A largely helical protein surface that mixes nonpolar side chains with carboxylates and amides poses a twofold problem: a binder has to cover the nonpolar groups while leaving the polar ones with partners or access to water. The site considered here, on bacterial D-aminoacyl-tRNA deacylase, was of this kind. Nothing was measured experimentally; all structures and binding effects were computational predictions.

Target sequence: MKVVIQRVSEASVTVNQEEISRISSGFLLLIGVSEEDTQEDADWLVKKVVQLRVFSDDSGKMNRSIQDIQGEILCVSQFTLFADYKKGNRPSFIKAAKPDIAIPLFEYFKAQISKYQIPVKSGVFGADMKVSLLNDGPVTILMDSKTKE

Starting minibinder, 87 residues: SDDDDDDDDEKVLETDTYNIKAKDGEYILVIYGEITAKQFRKAKKAIKKELDRLKAAGVDDPKKYEKAAKKLAKKLGVKVKLLKLPQ

This is the structural model for those sequences.
Amino acid sequence: MKVVIQRVSEASVTVNQEEISRISSGFLLLIGVSEEDTQEDADWLVKKVVQLRVFSDDSGKMNRSIQDIQGEILCVSQFTLFADYKKGNRPSFIKAAKPDIAIPLFEYFKAQISKYQIPVKSGVFGADMKVSLLNDGPVTILMDSKTKE
Amino acid sequence: SDDDDDDDDEKVLETDTYNIKAKDGEYILVIYGEITAKQFRKAKKAIKKELDRLKAAGVDDPKKYEKAAKKLAKKLGVKVKLLKLPQ
Repeated sequence: MKVVIQRVSEASVTVNQEEISRISSGFLLLIGVSEEDTQEDADWLVKKVVQLRVFSDDSGKMNRSIQDIQGEILCVSQFTLFADYKKGNRPSFIKAAKPDIAIPLFEYFKAQISKYQIPVKSGVFGADMKVSLLNDGPVTILMDSKTKE
Repeated sequence: SDDDDDDDDEKVLETDTYNIKAKDGEYILVIYGEITAKQFRKAKKAIKKELDRLKAAGVDDPKKYEKAAKKLAKKLGVKVKLLKLPQ
């Protein structure tokens, strides 16, 4: 399972010209689910995201977690994180999970974040989403549960 | 007739969840499908009502929740998945 983490001062999702979700300071998460993923992949990533210390303390060092700042998380499903682009210039996404695997694990991922008492909002799975964000930093971190690097 | 928004006629991927306290821990039931928003609202309402009835009856077996939800989901054109939450 892959997650792209962007530290934001604000983020929102618009579908059909209507804003359906919005957060202030926290994380935008772009979440890609593979065919091989299980609840264990989601649990590992959720723990890493929640514990990630990328918010400034009083001395200006990145020593605070999203819980320390009482931040919010906006979850967006992003199967294109599994793009295979090595052959030609049209990417394929064959390793991305189909909806029957991806949807339950995406909902599970959100449920696991909520257990940490962090407000969780999301886009609409599979919709044509307009994602707006202000990357505050910038800070962008890629995590992959399979490589754990 | 008093028609809903025409955008509700489009089939999209819909999802919602229901929390279950069972004897061996907590679960989520994920309700999902490629369906119109109107049909999904009806399906999730019917499924959640039946699950509320089981909860009120003191049912603590997660398999009974899953079985009841699957029966309705098949009839209503949606899918369900039961996932155990870690302790």

The starting binder laid three strands and a C-terminal loop against the target, mostly along the helical stretch from D100 to K115, with further contacts to target Q39 and F125. Each variant was made from the working design, the best binder at that point, and compared with it. Substitutions always refer to the binder.

## Variant 1: L13→Q

For the L13→Q variant, the interface was predicted to be weaker. Binder L13, on the first strand, had rested against F125 in a target loop. The variant could not be placed reliably, but a polar amide was probably a poorer partner for that phenyl ring.

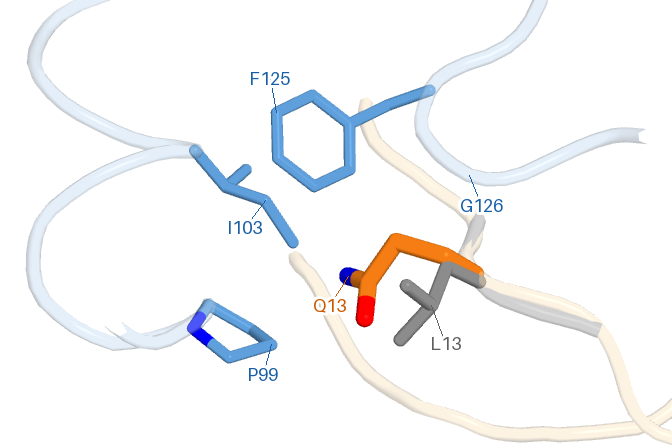
L13→Q overlaid on the working design's pose near target P99, I103 and F125, with the old side chain gray, the new one orange and target residues blue. Each close-up shows one of several predicted models, with close polar atoms joined by dashes; a bond that most other predictions lack is treated as absent in the text.

## Variant 2: V30→M

Carrying V30→M, the binder was predicted to bind worse than the working design. Binder V30, on the second strand, had sat against target P104 and E107. No dependable pose emerged; the longer methionine may have been hard to fit where strand and helix met.

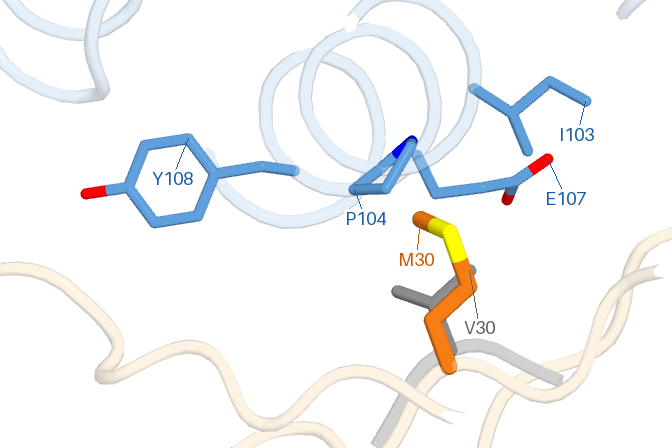
V30→M overlaid on the working design's pose near target I103, P104, E107 and Y108.

## Variant 3: K79→Y

The K79→Y substitution loosened the binder's computed hold on the target. Binder K79, on the third strand, had formed a salt bridge with target D100. Neutral tyrosine could not supply that charge pairing, a likely cause, although the variant's binding mode was uncertain.

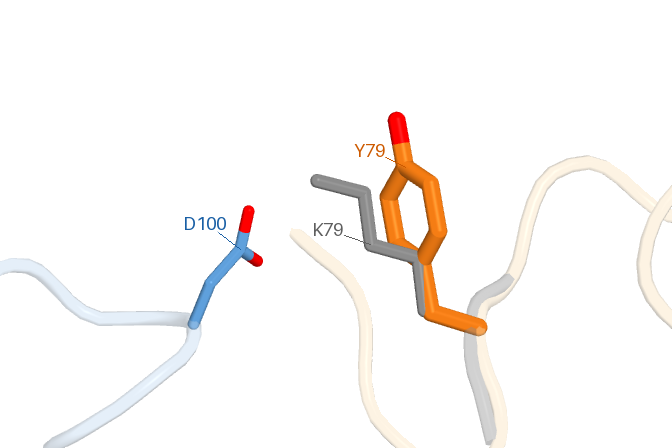
K79→Y overlaid on the working design's pose beside target D100.

## Variant 4: T15→P

The T15→P variant was expected to bind less tightly than the working design. Binder T15 had touched target I103 and E107 and hydrogen-bonded to the latter. The new contacts were unresolved, but proline, lacking both a hydroxyl and a backbone NH, plausibly removed that bond and disturbed the first strand.

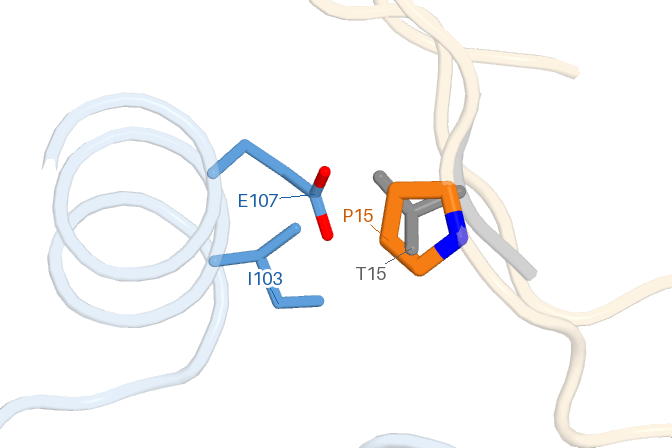
T15→P with target I103 and E107.

## Variant 5: L83→I

Relative to the working design, the binder carrying L83→I showed a loss of predicted affinity. Binder L83, on the third strand, had contacted target Q39, P104 and Y108. Its isomer gave no reliable complex, suggesting that shape mattered beyond hydrophobicity and that branching next to the backbone fitted poorly.

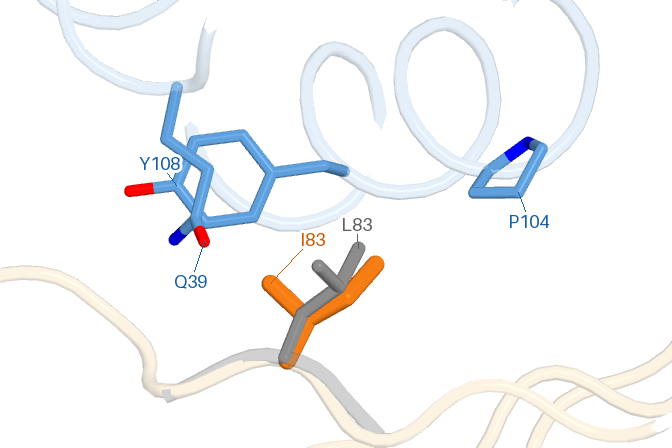
L83→I overlaid on the working design's pose near target Q39, P104 and Y108.

## Variant 6: L13→D

Modelled binding of the L13→D variant was weaker than that of the working design. The leucine that had met target F125 became a short, charged residue, and no trustworthy pose was found. As with glutamine, a polar group seemed ill suited to covering the aromatic ring.

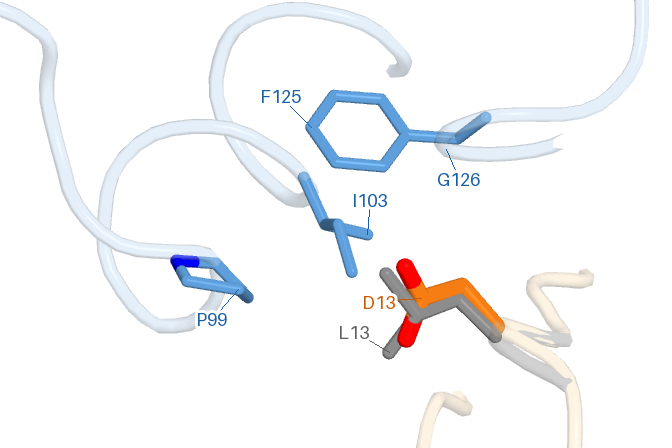
L13→D overlaid on the working design's pose near target P99, I103 and F125.

## Variant 7: P86→A

For the P86→A variant, the predicted interface was far stronger, and it became the working design. In the binder's terminal loop, P86 had lain against target Y108 and Q112, with a backbone hydrogen bond to target K115. The A86 backbone hydrogen-bonded to Y108 and Q112 as well as K115. Neighbouring binder L85 extended its packing from target Y108 to Q112 and K115, while binder T15 lost its packing against target E107 but kept the hydrogen bond. Removing the proline ring freed a backbone NH and relaxed a conformational constraint, which probably let the loop settle more closely onto the helix.

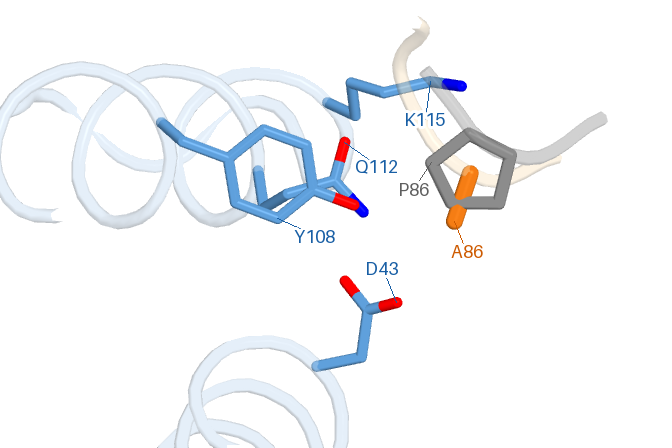
P86→A with target D43, Y108, Q112 and K115.

## Variant 8: L85→V

Carrying L85→V, the binder was predicted to bind far worse than the working design. Binder L85 had spanned target Y108, Q112 and K115. The variant's placement was uncertain, but the shorter, β-branched valine probably could not cover the same surface.

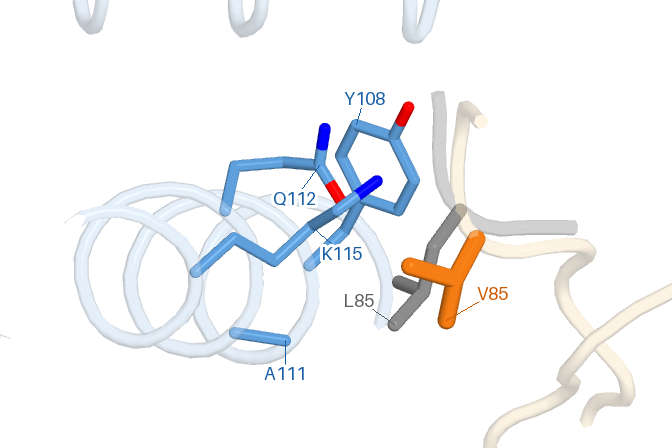
L85→V with target Y108, A111, Q112 and K115.

## Variant 9: K81→Y

With K81→Y, the binder's computed hold became much looser. Binder K81, on the third strand, had leaned on target P104 without forming a salt bridge. No credible pose was obtained; a broad, rigid ring may have crowded a space that suited a slender, flexible chain.

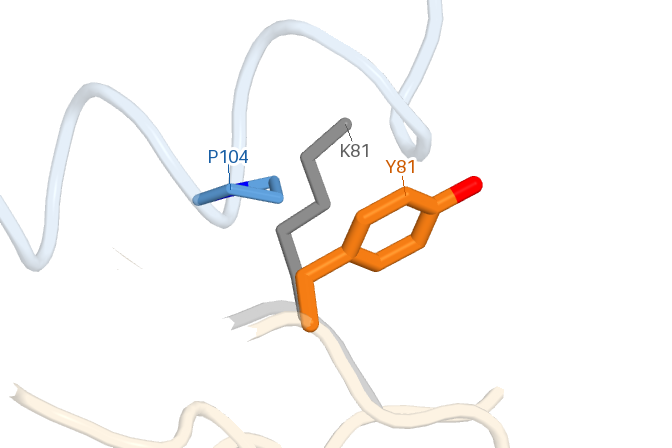
K81→Y overlaid on the working design's pose beside target P104.

## Variant 10: L83→F

The L83→F variant was expected to bind less tightly than the working design. Phenylalanine retained the leucine's contacts with target Q39, P104 and Y108 and added L105, and binder T15 regained its packing against target E107. However, binder I28 lost contact with target Y108, and binder Y32 lost its hydrogen bond to target D100. The ring was apparently accommodated at the expense of these second-strand interactions.

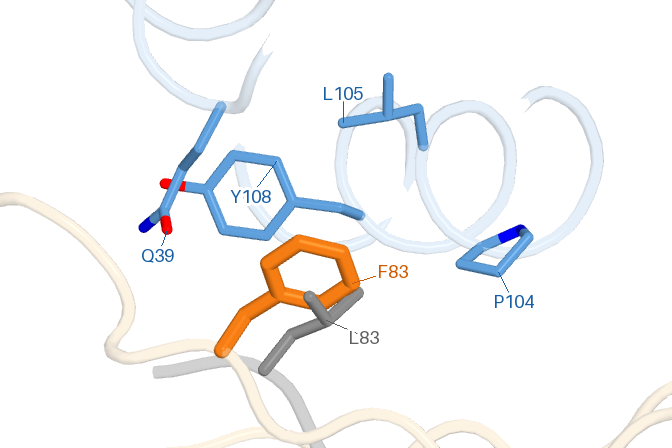
L83→F with target Q39, P104, L105 and Y108.

## Variant 11: T17→F

Compared with the working design, the binder carrying T17→F showed a large loss of predicted affinity. Binder T17, on the first strand, had abutted target E107. The complex could not be modelled with confidence, but a bulky nonpolar ring may have crowded that carboxylate and screened it from water.

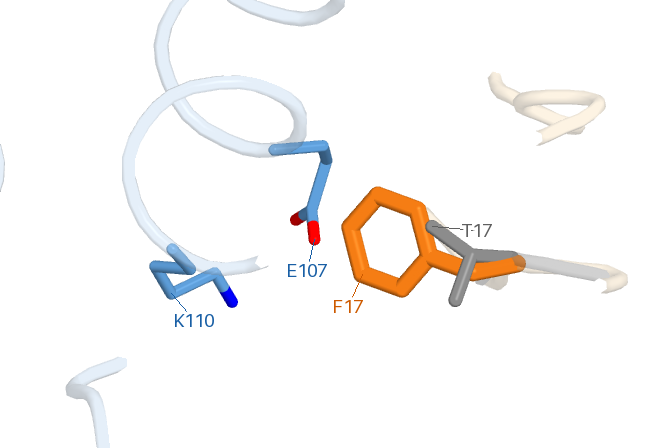
T17→F overlaid on the working design's pose near target E107 and K110.

## Variant 12: E26→A/L83→K

Modelled binding of the E26→A/L83→K variant was far weaker than that of the working design. Binder E26, on the second strand, had only grazed target K115, whereas binder L83 had engaged target Q39, P104 and Y108. A charge introduced into that largely nonpolar patch was a plausible cause, but there was no reliable pose and neither substitution was tested alone.

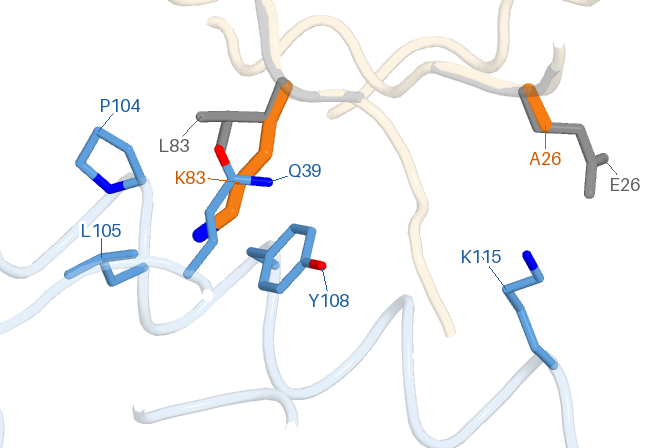
E26→A/L83→K overlaid on the working design's pose near target Q39, P104, L105, Y108 and K115.

## Variant 13: T15→R

For the T15→R variant, the interface was predicted to be much weaker. Binder T15 had touched target I103 and hydrogen-bonded to target E107. Although arginine could in principle pair with that glutamate, no convincing complex resulted. The position may have lain too close to the helix for so long a side chain.

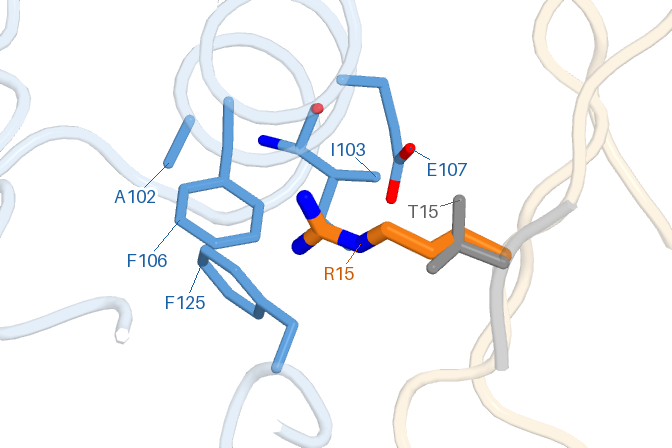
T15→R overlaid on the working design's pose near target I103, F106, E107 and F125.

## Variant 14: L13→Y

Carrying L13→Y, the binder was predicted to bind better than the working design, and the substitution was retained alongside P86→A. Where leucine had met only target F125, tyrosine also reached target P99 and I103. Binder T15 again packed against target E107. The aromatic ring probably covered this nonpolar patch more fully, consistent with the losses for glutamine and aspartate, which offered little nonpolar surface.

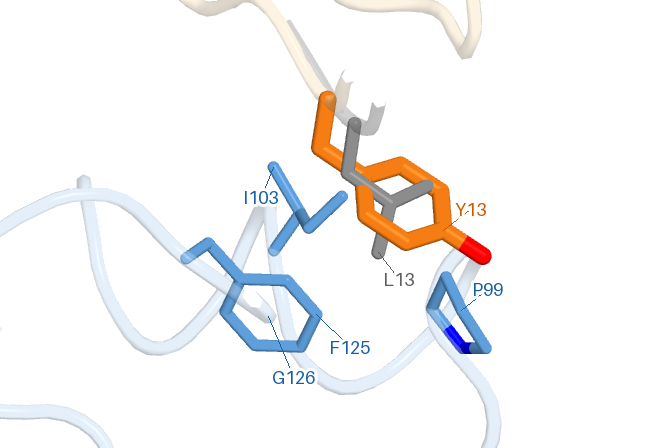
L13→Y with target P99, I103, F125 and G126.

## Variant 15: K84→M/L85→Y

The K84→M/L85→Y pair greatly loosened the binder's computed hold. Binder K84 had hydrogen-bonded to target Q39 through its backbone, and binder L85 had lain across target Y108, Q112 and K115. Methionine could in principle preserve a backbone bond, so the tyrosine's bulk was one possible explanation. With the pose undetermined and the substitutions combined, neither could be singled out.

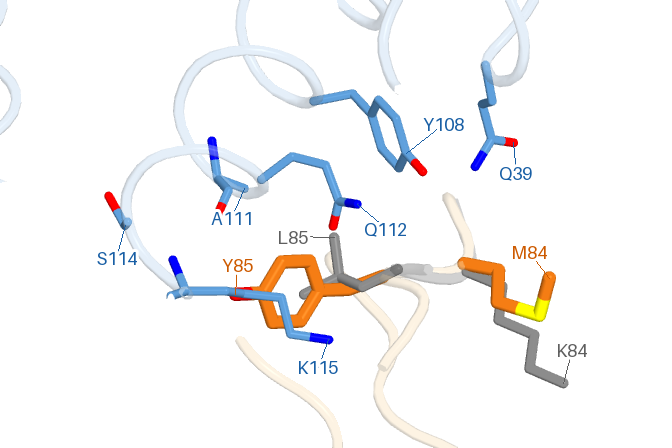
K84→M/L85→Y overlaid on the working design's pose near target Q39, Y108, Q112 and K115.

## Variant 16: K81→R

The K81→R variant was expected to bind about as well as the working design, which kept its lysine. Arginine rested against target P104 just as lysine had. Taken with the tyrosine result, this suggested that either long, flexible, basic side chain served here.

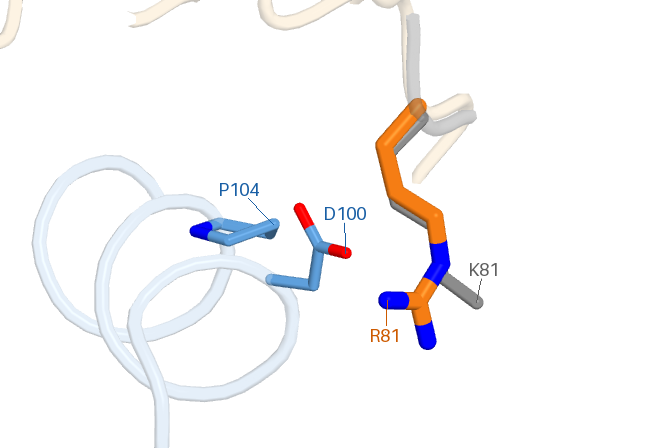
K81→R with target D100 and P104.

## Variant 17: T15→S/L83→M

Relative to the working design, the binder carrying T15→S/L83→M showed a gain in predicted affinity, and both substitutions were carried forward. Binder S15 kept the hydrogen bond and packing with target E107 but no longer touched target I103. Binder M83 preserved the contacts with target Q39, P104 and Y108 and added L105.

Phenylalanine had also reached target L105, but methionine did so with the second-strand interactions intact, perhaps because its unbranched chain could adapt to the space. Serine, unlike proline or arginine, preserved a small hydroxyl-bearing side chain. The gain could not be assigned to either substitution alone.

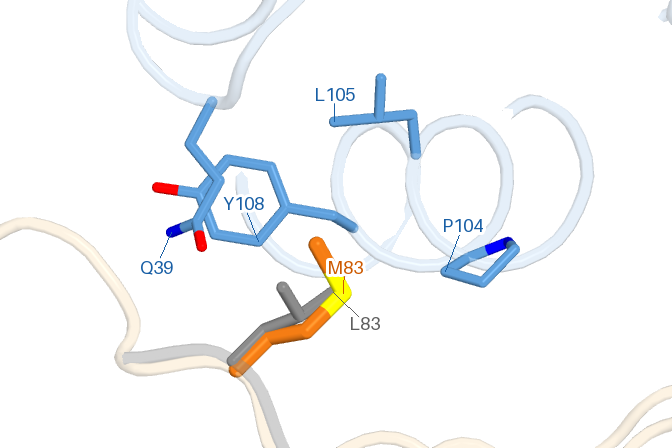
L83→M with target Q39, P104, L105 and Y108.

## Variant 18: V30→K/A86→Q

Modelled binding of the V30→K/A86→Q variant was far weaker than that of the working design. Binder V30 had fitted against target P104 and E107, and the binder's A86 backbone had bonded to target Y108, Q112 and K115. No dependable pose was found. Lysine may have been too long for position 30, as suspected for methionine, or glutamine may have displaced the loop; the two effects were not separated.

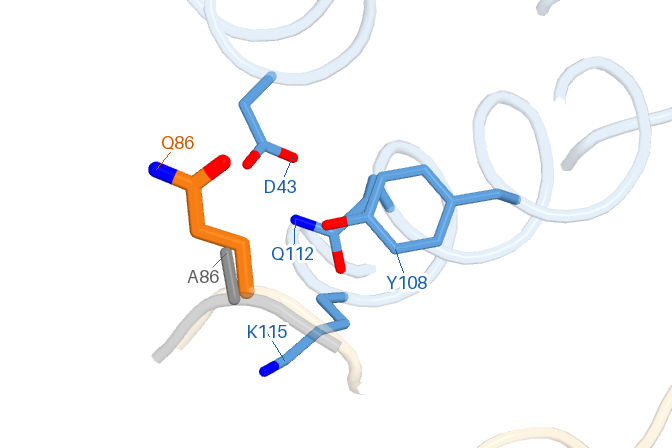
A86→Q overlaid on the working design's pose near target D43, Y108, Q112 and K115.

## The resulting design and the site's preferences

The best design was variant 17, which carried L13→Y/T15→S/L83→M/P86→A. Its interface was modelled with confidence, and it was predicted to bind far better than the starting binder.

Final sequence: SDDDDDDDDEKVYESDTYNIKAKDGEYILVIYGEITAKQFRKAKKAIKKELDRLKAAGVDDPKKYEKAAKKLAKKLGVKVKLMKLAQ

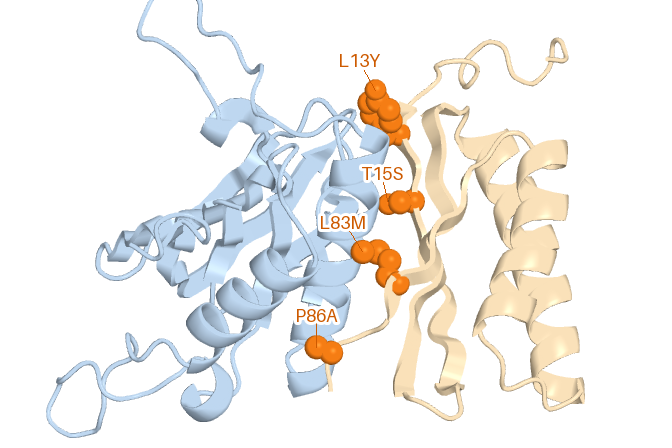
The whole final complex, with the target pale blue, the binder pale orange and side chains that differ from the start as orange spheres.

The predictions favored a binder that covered the target's nonpolar patches while meeting its polar groups. In the binder's terminal loop, they favored alanine at 86, with its backbone bonded to target Y108, Q112 and K115, and leucine at 85 against the same residues. On the strands, they favored tyrosine at 13 over target P99, I103 and F125. They also favored, as a pair, a flexible nonpolar chain at 83 against target P104, L105 and Y108 and a small hydroxyl-bearing residue at 15 facing target E107.

The rest of the modelled interface rested on the binder's compact T17 and V30 near target E107, its I28 against target Y108 and A111, and its Y32 and K79 as partners for target D100. Lysine or arginine at binder position 81 covered target P104, and the backbone of binder K84 bonded to target Q39.

The predictions disfavored glutamine or aspartate at binder position 13, proline at 15 or 86, the larger side chains tried at 15, 17 and 30, and tyrosine in place of lysine at 79 or 81. They likewise disfavored a phenyl ring at 83 and β-branched residues at 83 or 85, where nonpolar character alone did not suffice.